# Tuning an antibody against an Mth938-like protein

The surface this antibody covers on its target, an Mth938-like domain-containing protein, is a patchwork of loops, strands and a short stretch of helix, with charged side chains scattered among aromatic ones. Every structure and every effect on binding described here is computed rather than measured.

Target sequence: MAVPKIDSYHFGMIVIDGRPYLRDVIIYPDRVEGKWWREEGHSVAPADVWEVLQSPPEVLVIGQGSAGRMEVPDETRQRLRQAGIEVIAEPTARACETYHRLCEKRRVVAALHLTC

Starting heavy and light variable domains: VH: EVQLVESGGGLVQPGGSLRLSCAASGFTSSKYMMHWVRKAPGKGLEWVARIRDGTGVTRYADSVKGRFTISADTSKNTAYLQMNSLRAEDTAVYYCSREDLTDDEDNTYWGQGTLVTVSS VL: DIQMTQSPSSLSASVGDRVTITCRASQDIYNDLAWYQEKPGKAPKLLIYSATILQSGVPSRFSGSRSGTDFTLTISSLQPEDFATYYCQQFREYPLTFGQGTKVEIK

Predicted starting complex, target first:
């Protein structure tokens, strides 16, 4: 089973395996969830990555929005580190490039904020 | 085949309490939000409260904070709204709704509502 | 909080007419807007989500569009069953908020 492929990303829209998504997404090695919901819109709390913490990948790539404004607080980074997860948080266009580089070599989850 | 059924509405005096229930059946998703939304006579829709399954995180409208408590019992597939210190402006039809969190499709389902009347 | 200003508050139209309802958000909500239909004695029914995407099972005469913070629901050819009140709702941030509603009356 091939990992999901990001075809394109633009502000507010990402195309994955030919399907457009207009909401924030989480990409797992075996599926795409088209609704990554967070308690605070510009911050990632541990609860927002709860499933990731329960089944840890090698790498969690976080797309911080087009301008990189979404925060990943120290509390969340510490919880992910304690679970053995390498965290790469970048503006979303760059996060998509990082996902492409890593997704066939390592077990990667990508959580992507598509707007500001 | 999916269904949401609200119950527990009725007539209550100001300052009183009611507990609403929202029983869910036929749903297969394990990741969802439960919401309460109300419609007062002559007014529009107002979001009241929400709980996330799994994490238990809640949110409330300012108009009900400190008086209403949303909760869920996943073993019974039921959400609750405990309404305390009721006021006349809480008179409304109360709907529960269930928002699926596993797909970018907005699979939001609604019950038929239960009437709460707060009157002296 | 994000205010949703909906217009008109009511309108009358004939079967077959093109009907347009607008909502303006008080701040940018991107595509995080839904349209609901409410009929007397019935639960609200989701028509459009993410501003432009038709919910499964909703007739194709309904469509949604966005220009900045202005959102539009269009009924391309009004049918007798479309007599209802329509609401927009933002889901960008809590508290979730609705427009005041637009009552559509069939002549």
């Amino acid at each position: 089973m091939a990992v999901p492929k990001i075809d394109s990303y633009h502000f507010g829209m990402i195309v994955i395996d030919g399907r457009p998504y207009l909401r924030d997404v989480i990409i797992y090695p075996d599926r795409v969830e088209g609704k990554w919901w967070r308690e605070e819109g510009h911050s990632v709390a541990p609860a927002d990555v709860w499933e990731v913490l329960q089944s840890p990948p090698e790498v969690l790539v976080i797309g911080q929005g087009s301008a990189g404004r979404m925060e990943v607080p120290d509390e969340t980074r510490q919880r992910l580190r304690q679970a053995g997860i390498e965290v790469i948080a970048e503006p979303t266009a760059r996060a998509c490039e990082t996902y492409h580089r890593l997704c066939e070599k390592r077990r990667v989850v990508a959580a992507l904020h598509l707007t500001c | 085949e999916v269904q949401l059924v609200e119950s527990g509405g009725g007539l209550v005096q100001p300052g009183g309490s009611l507990r609403l229930s929202c029983a869910a059946s036929g749903f297969t998703s394990s990741k969802y939000m439960m919401h309460w939304v109300r419609k007062a006579p002559g007014k529009g829709l107002e979001w009241v409260a929400r709980i996330r399954d799994g994490t238990g995180v809640t949110r409330y409208a300012d108009s009900v904070k400190g008086r209403f408590t949303i909760s869920a019992d996943t073993s019974k597939n039921t959400a609750y709204l405990q309404m305390n210190s009721l006021r006349a402006e809480d008179t409304a039809v109360y709907y529960c709704s269930r928002e699926d969190l596993t797909d970018d499709e907005d699979n939001t389902y609604w019950g038929q509502g239960t009437l709460v009347t707060v009157s002296s | 909080d994000i205010q949703m200003t909906q217009s008109p508050s009511s309108l009358s139209a004939s079967v077959g007419d093109r009907v347009t309802i607008t909502c303006r958000a008080s701040q940018d909500i991107y595509n995080d807007l839904a349209w609901y239909q409410e009929k007397p004695g019935k639960a609200p029914k989701l028509l459009i989500y993410s501003a432009t995407i038709l919910q499964s099972g909703v007739p194709s005469r309904f469509s949604g569009s966005r220009s900045g913070t202005d959102f539009t629901l269009t009924i391309s050819s009004l049918q007798p069953e479309d007599f209802a009140t329509y609401y927009c709702q933002q889901f960008r941030e809590y508290p979730l908020t609705f427009g005041q509603g637009t009552k559509v009356e069939i002549k």

Numbering runs sequentially along each chain. Antibody residues are labelled heavy or light, and all others belong to the target. Each step is compared with the best design so far.

## The loop from Gly34 to Glu39

Problem 1: Is heavy Asp103 to Thr expected to increase affinity for the target?

Solution: Yes, a large increase is expected, and the substitution is kept. Asp103 only grazes target Lys35, and Thr grazes Gly34 and Lys35. Next door, heavy Thr102 gains a backbone hydrogen bond to Gly34, though some salt bridges elsewhere disappear. Removing a charge from this acidic CDR3 loop may help it settle against the target backbone.

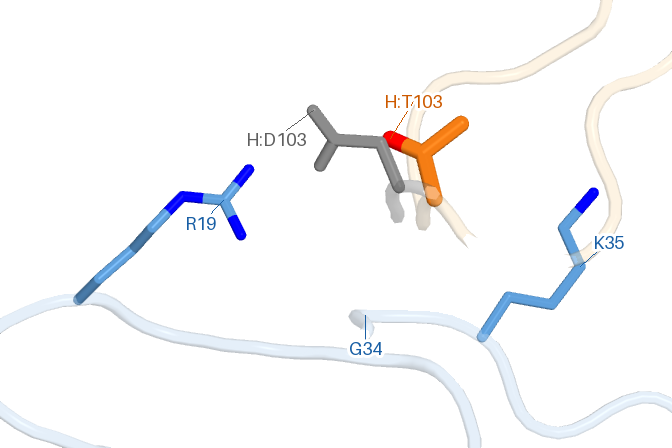
Heavy Asp103 to Thr beside target Arg19, Gly34 and Lys35, with the old side chain gray, the new one orange and target residues blue. In every panel, a dashed line is a polar contact in that particular model; the text goes by what most predictions agree on, which may be fewer bonds.

Problem 2: With heavy Arg59 to Pro and light Phe91 to Leu, is the variant predicted to bind less well?

Solution: Yes, much less well. Beforehand, Arg59 forms a salt bridge with target Glu39 and Phe91 rests against Arg23. The variant cannot be placed reliably on the target. Proline gives up the charge and may distort CDR2, but either substitution could be responsible.

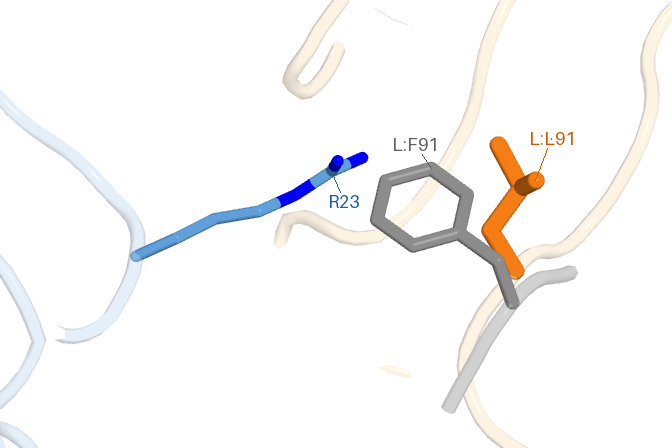
Light Phe91 to Leu near target Arg23.

Problem 3: Do heavy Asp100 to Gln, heavy Asp106 to Glu, light Tyr30 to His and light Arg92 to Tyr strengthen predicted binding?

Solution: No, it gets far weaker. In the best design so far, Asp100 makes a backbone hydrogen bond to target Lys35, Tyr30 lies against Phe11, Arg92 brushes Thr115 and Asp106 has no lasting partner. No dependable complex emerges for the variant, so the cause stays unclear.

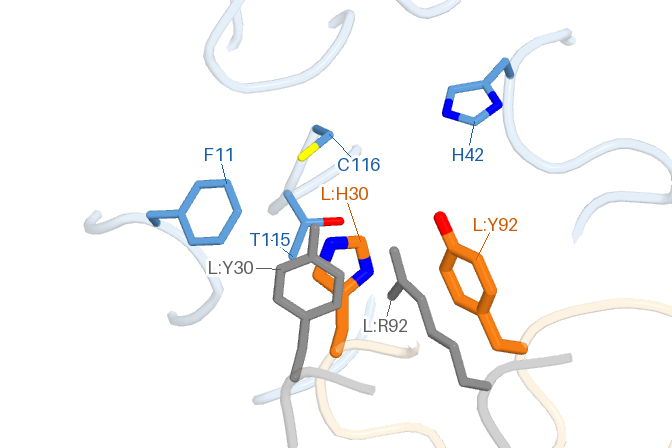
Light Tyr30 to His and Arg92 to Tyr, with target Phe11, His42, Thr115 and Cys116.

Problem 4: Are heavy Arg59 to Leu and light Tyr94 to Asn expected to increase affinity?

Solution: No; a large decrease is expected, and the binding geometry becomes uncertain. Leucine cannot replace the salt bridge from Arg59 to target Glu39, and Asn removes a ring that just reaches Trp37. Both variants lacking Arg59 fare badly, which suggests its charge matters, though neither isolates it.

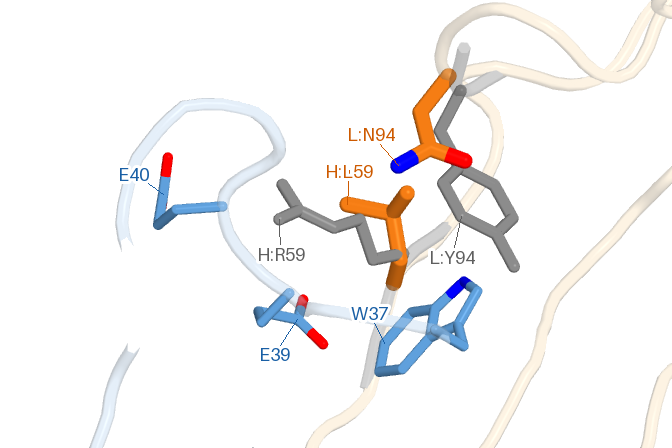
Light Tyr94 to Asn and heavy Arg59 to Leu, laid onto the earlier design's pose, with target Trp37, Glu39 and Glu40.

## Around Trp37 and Lys35

Problem 5: With heavy Met33 to Phe and heavy Val57 to Ile, is the variant predicted to bind less well?

Solution: No, it is predicted to bind better, and both carry forward. Position 33 still presses against target Trp37, and position 57 against Glu39. An aromatic ring and a slightly larger branched side chain may fill these spaces better. Heavy Arg50 and Arg52 stop leaning on Trp37, while light Asp32 gains a salt bridge with Arg23.

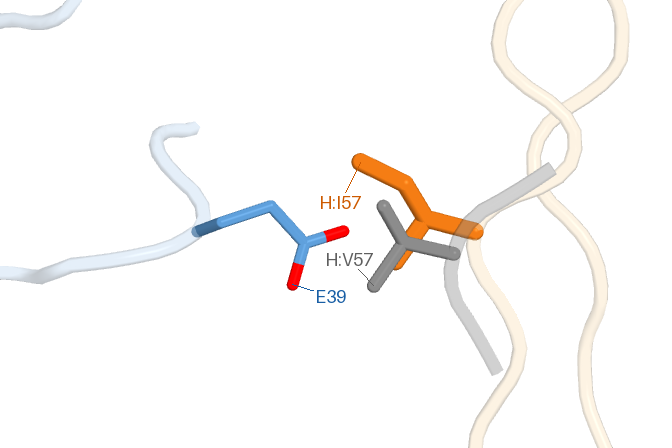
Heavy Val57 to Ile beside target Glu39.

Problem 6: Does heavy Glu99 to Tyr strengthen predicted binding?

Solution: No, it gets weaker. Glu99 forms a salt bridge with target Lys35, whereas Tyr lies against that lysine and hydrogen-bonds to Arg23. These neutral contacts apparently do not repay the lost charge pairing in such a basic spot.

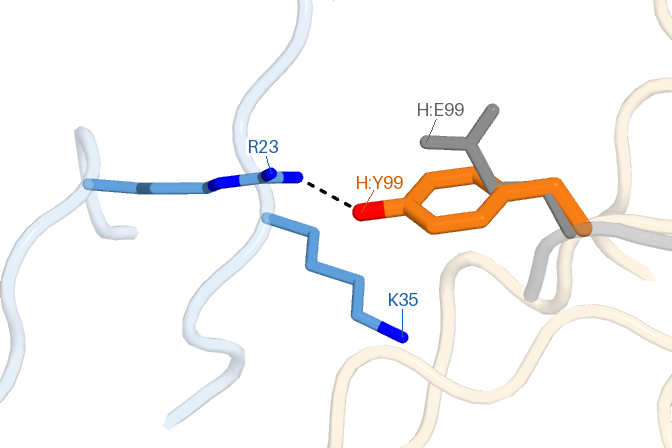
Heavy Glu99 to Tyr with target Arg23 and Lys35.

Problem 7: Are heavy Glu99 to Trp, heavy Thr103 to Ser, heavy Glu105 to Gln and light Tyr94 to Phe expected to increase affinity?

Solution: No; a large decrease is expected. Trp99 meets target Trp37 but gives up the salt bridge to Lys35, and Gln105 loses the backbone hydrogen bond Glu105 makes to that lysine. Ser103 only skims Lys35, while Phe94 stays against Trp37. A loosened hold on Lys35 would fit step 6, though the effects cannot be separated.

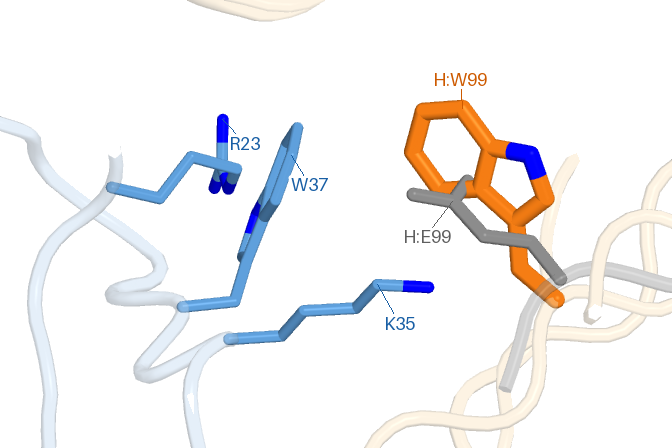
Heavy Glu99 to Trp with target Arg23, Lys35 and Trp37.

## The strands and Arg23

Problem 8: With heavy Ser29 to Asp, heavy Asp104 to Trp, light Ile53 to Leu and light Phe91 to Glu, is the variant predicted to bind less well?

Solution: No, it is predicted to bind better, and all are kept. Asp104 has a salt bridge to target Arg19; Trp instead spreads across Arg19 and Tyr21 and makes a backbone hydrogen bond with Val32. Where Phe91 hardly reaches Arg23, Glu forms salt bridges with Arg23 and Lys35. Position 53 stays against Leu22, and position 29 has no steady contact either way. The broad ring and new acid are plausible contributors, but neither is tested alone.

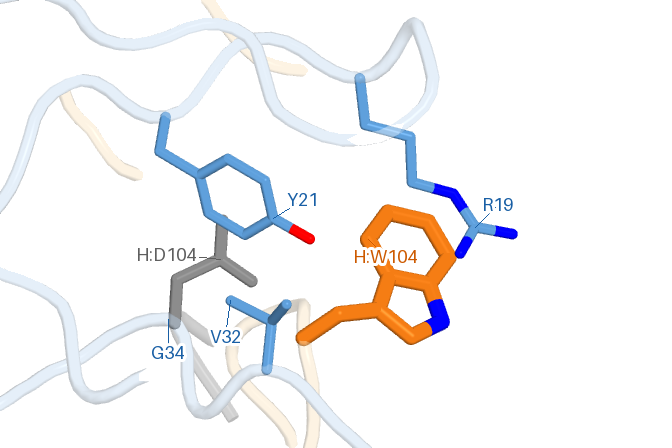
Heavy Asp104 to Trp, with the old binder laid onto the new pose, beside target Arg19, Tyr21, Val32 and Gly34.

Problem 9: Does heavy Thr102 to Asn strengthen predicted binding?

Solution: No, it gets weaker. Both side chains merely skirt target Arg31, Val32 and Glu33, so the local contacts offer no explanation. Heavy Asp106 loses its salt bridge with Arg23, hinting at a shift in the loop.

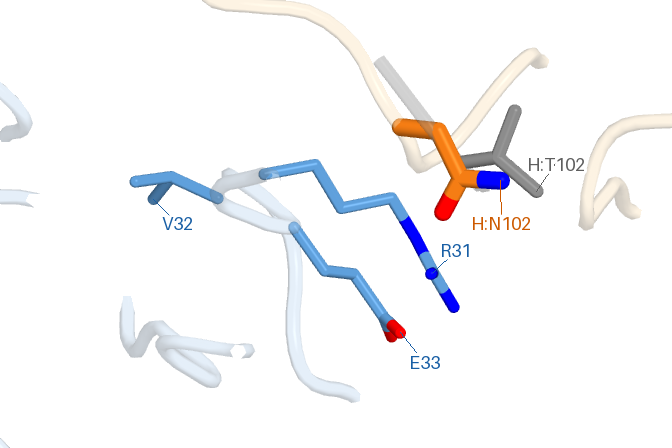
Heavy Thr102 to Asn with target Arg31, Val32 and Glu33.

Problem 10: Are heavy Thr103 to Asn, heavy Asp106 to Glu, light Tyr30 to Phe and light Asp32 to Arg expected to increase affinity?

Solution: No; a decrease is expected. Asn103 loses the backbone hydrogen bond Thr103 now makes to target Gly34, and the salt bridge at 106 moves from Arg23 to Lys35. Phe30 still covers Phe11 and Thr115. Like Asp32, Arg32 touches Arg23, and it adds a hydrogen bond to the Leu22 backbone, but it brings positive charges together, a likely cost.

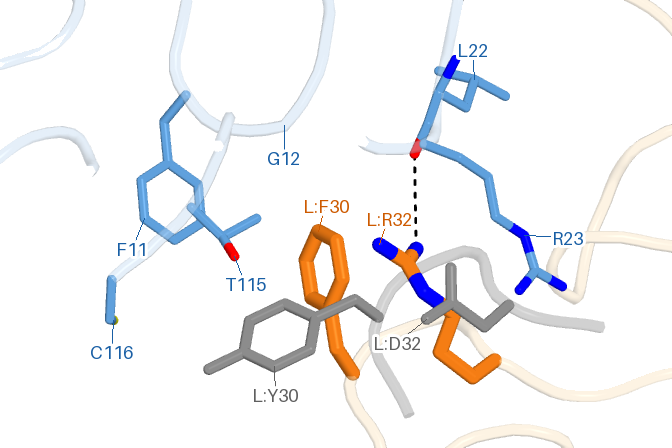
Light Tyr30 to Phe and Asp32 to Arg, with target Phe11, Gly12, Leu22, Arg23, Thr115 and Cys116.

Problem 11: With heavy Asp106 to Asn and light Tyr94 to Gly, is the variant predicted to bind less well?

Solution: Yes, much less well, and its placement is unreliable. Asn lacks the charge that pairs Asp106 with target Arg23, and Gly removes the ring resting on Trp37. Either loss could matter.

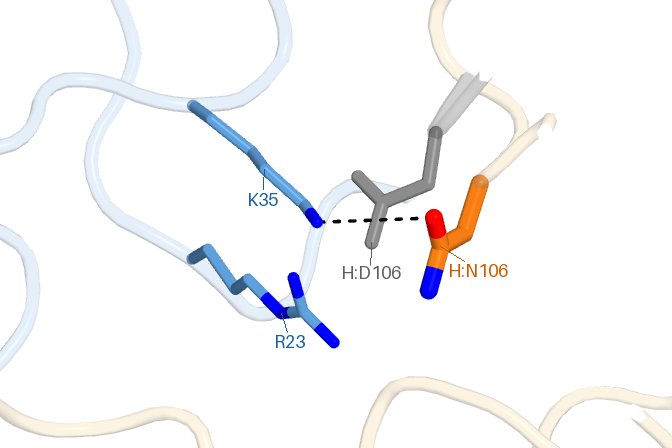
Heavy Asp106 to Asn with target Arg23 and Lys35.

## Glu39 and the heavy-chain loops

Problem 12: Does heavy Arg50 to Tyr strengthen predicted binding?

Solution: No, it gets far weaker. The salt bridge to target Glu39 becomes a hydrogen bond. Heavy Arg52 and Thr55 also let go of Ala47, and heavy Thr103 loses its bond to Gly34. Arg50 seems to supply a needed charge and help seat the surrounding loops.

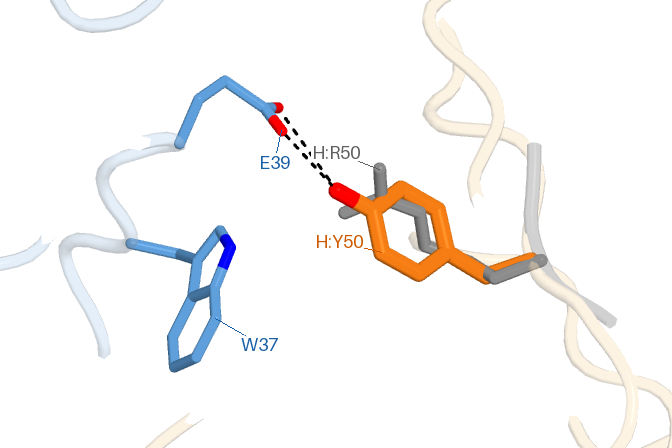
Heavy Arg50 to Tyr with target Trp37 and Glu39.

Problem 13: Are heavy Arg50 to Tyr, heavy Leu101 to Phe, heavy Thr103 to Lys and light Asp32 to Gly expected to increase affinity?

Solution: No; a large decrease is expected. Tyr50 again offers target Glu39 only a hydrogen bond. Unlike the loosely engaged Leu, Phe101 leans on Lys35 and bonds to the Gly34 backbone, but Lys103 loses its own bond there and Gly32 leaves Arg23. Given step 12, Tyr50 could account for much of the drop.

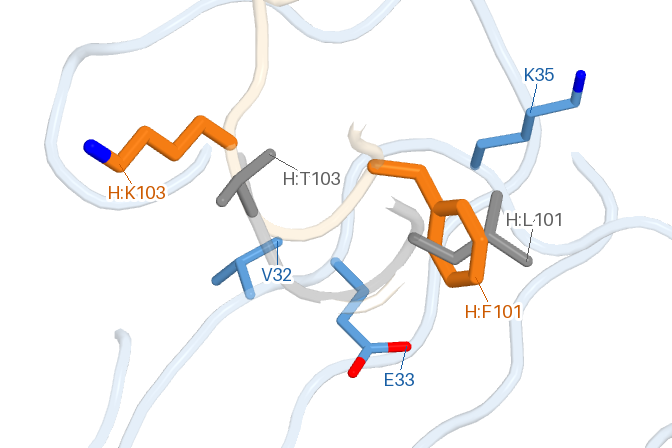
Heavy Leu101 to Phe and Thr103 to Lys, with target Val32, Glu33 and Lys35.

Problem 14: With heavy Arg50 to Lys, heavy Glu99 to Asp, heavy Thr102 to Asn and light Leu53 to Ile, is the variant predicted to bind less well?

Solution: Yes, much less well, with no trustworthy bound structure. Charges are preserved, but Lys50 and Asp99 may lack the reach or shape for the salt bridges to target Glu39 and Lys35. Asn102 is already unfavorable alone, and Ile53 restores the original neighbor of Leu22.

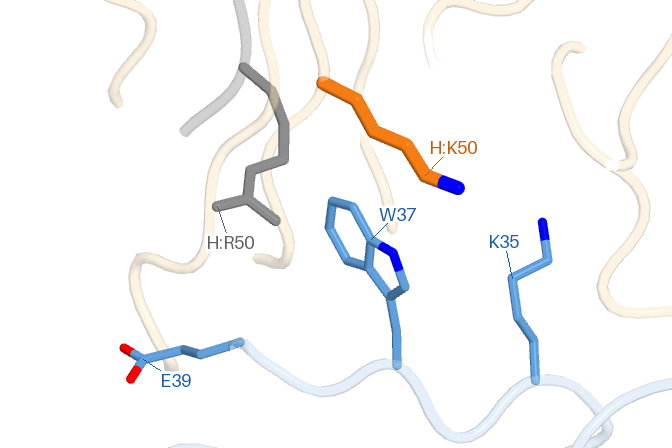
Heavy Arg50 to Lys with target Lys35, Trp37 and Glu39.

Problem 15: Do heavy Arg50 to Lys, Arg52 to Asn, Leu101 to His and Thr103 to Arg strengthen predicted binding?

Solution: No, it gets far weaker, and the complex is poorly defined. The original Arg50 pairs with target Glu39, Arg52 and Thr103 bond to the backbones of Ala47 and Gly34, and Leu101 brushes Glu33 and Lys35. No single culprit can be identified.

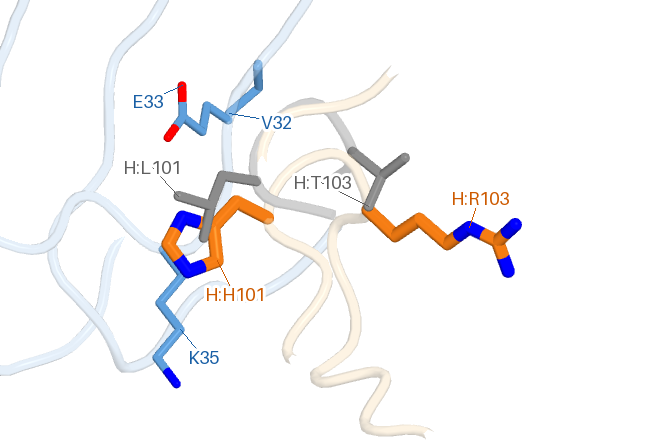
Heavy Thr103 to Arg and Leu101 to His, with target Val32, Glu33 and Lys35.

## The whole interface

The best design overall comes from step 8 and includes the substitutions from steps 1 and 5. It is confidently modelled and predicted to bind far better than the starting antibody.

Final sequences: VH: EVQLVESGGGLVQPGGSLRLSCAASGFTDSKYFMHWVRKAPGKGLEWVARIRDGTGITRYADSVKGRFTISADTSKNTAYLQMNSLRAEDTAVYYCSREDLTTWEDNTYWGQGTLVTVSS VL: DIQMTQSPSSLSASVGDRVTITCRASQDIYNDLAWYQEKPGKAPKLLIYSATLLQSGVPSRFSGSRSGTDFTLTISSLQPEDFATYYCQQEREYPLTFGQGTKVEIK

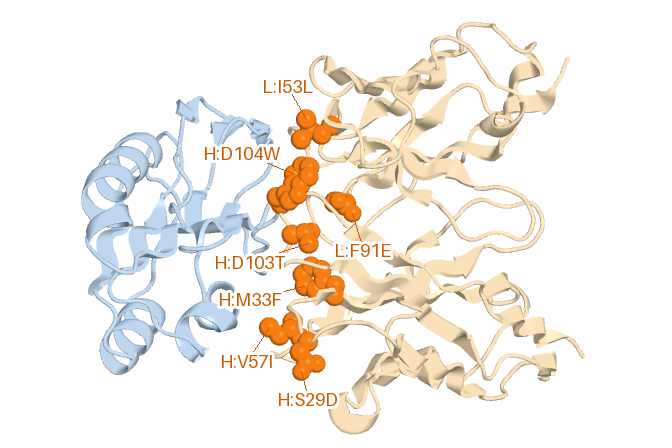
The final complex, with the target pale blue, the binder pale orange and side chains that differ from the start as orange spheres.

The predictions favor matching this target's charges: arginines at heavy 50 and 59 for Glu39, and acids at heavy Glu99, heavy Asp106 and light Glu91 for the basic pair Arg23 and Lys35. The case is clearest at heavy 50 and 99, where single substitutions test it.

Around those charges, the favored design places heavy Phe33 and light Tyr94 on Trp37, heavy Trp104 across Arg19 and Tyr21, light Tyr30 on Phe11 and light Leu53 on Leu22, though none is tested alone. Small, neutral threonines suit heavy 102 and 103, beside the target backbone around Gly34.

The predictions argue against trading the salt bridges at heavy 50 or 99 for aromatic contacts. More tentatively, they discourage placing a positive charge beside Arg23, stripping the ring from light 94, or assuming that another side chain of the same charge will serve equally well.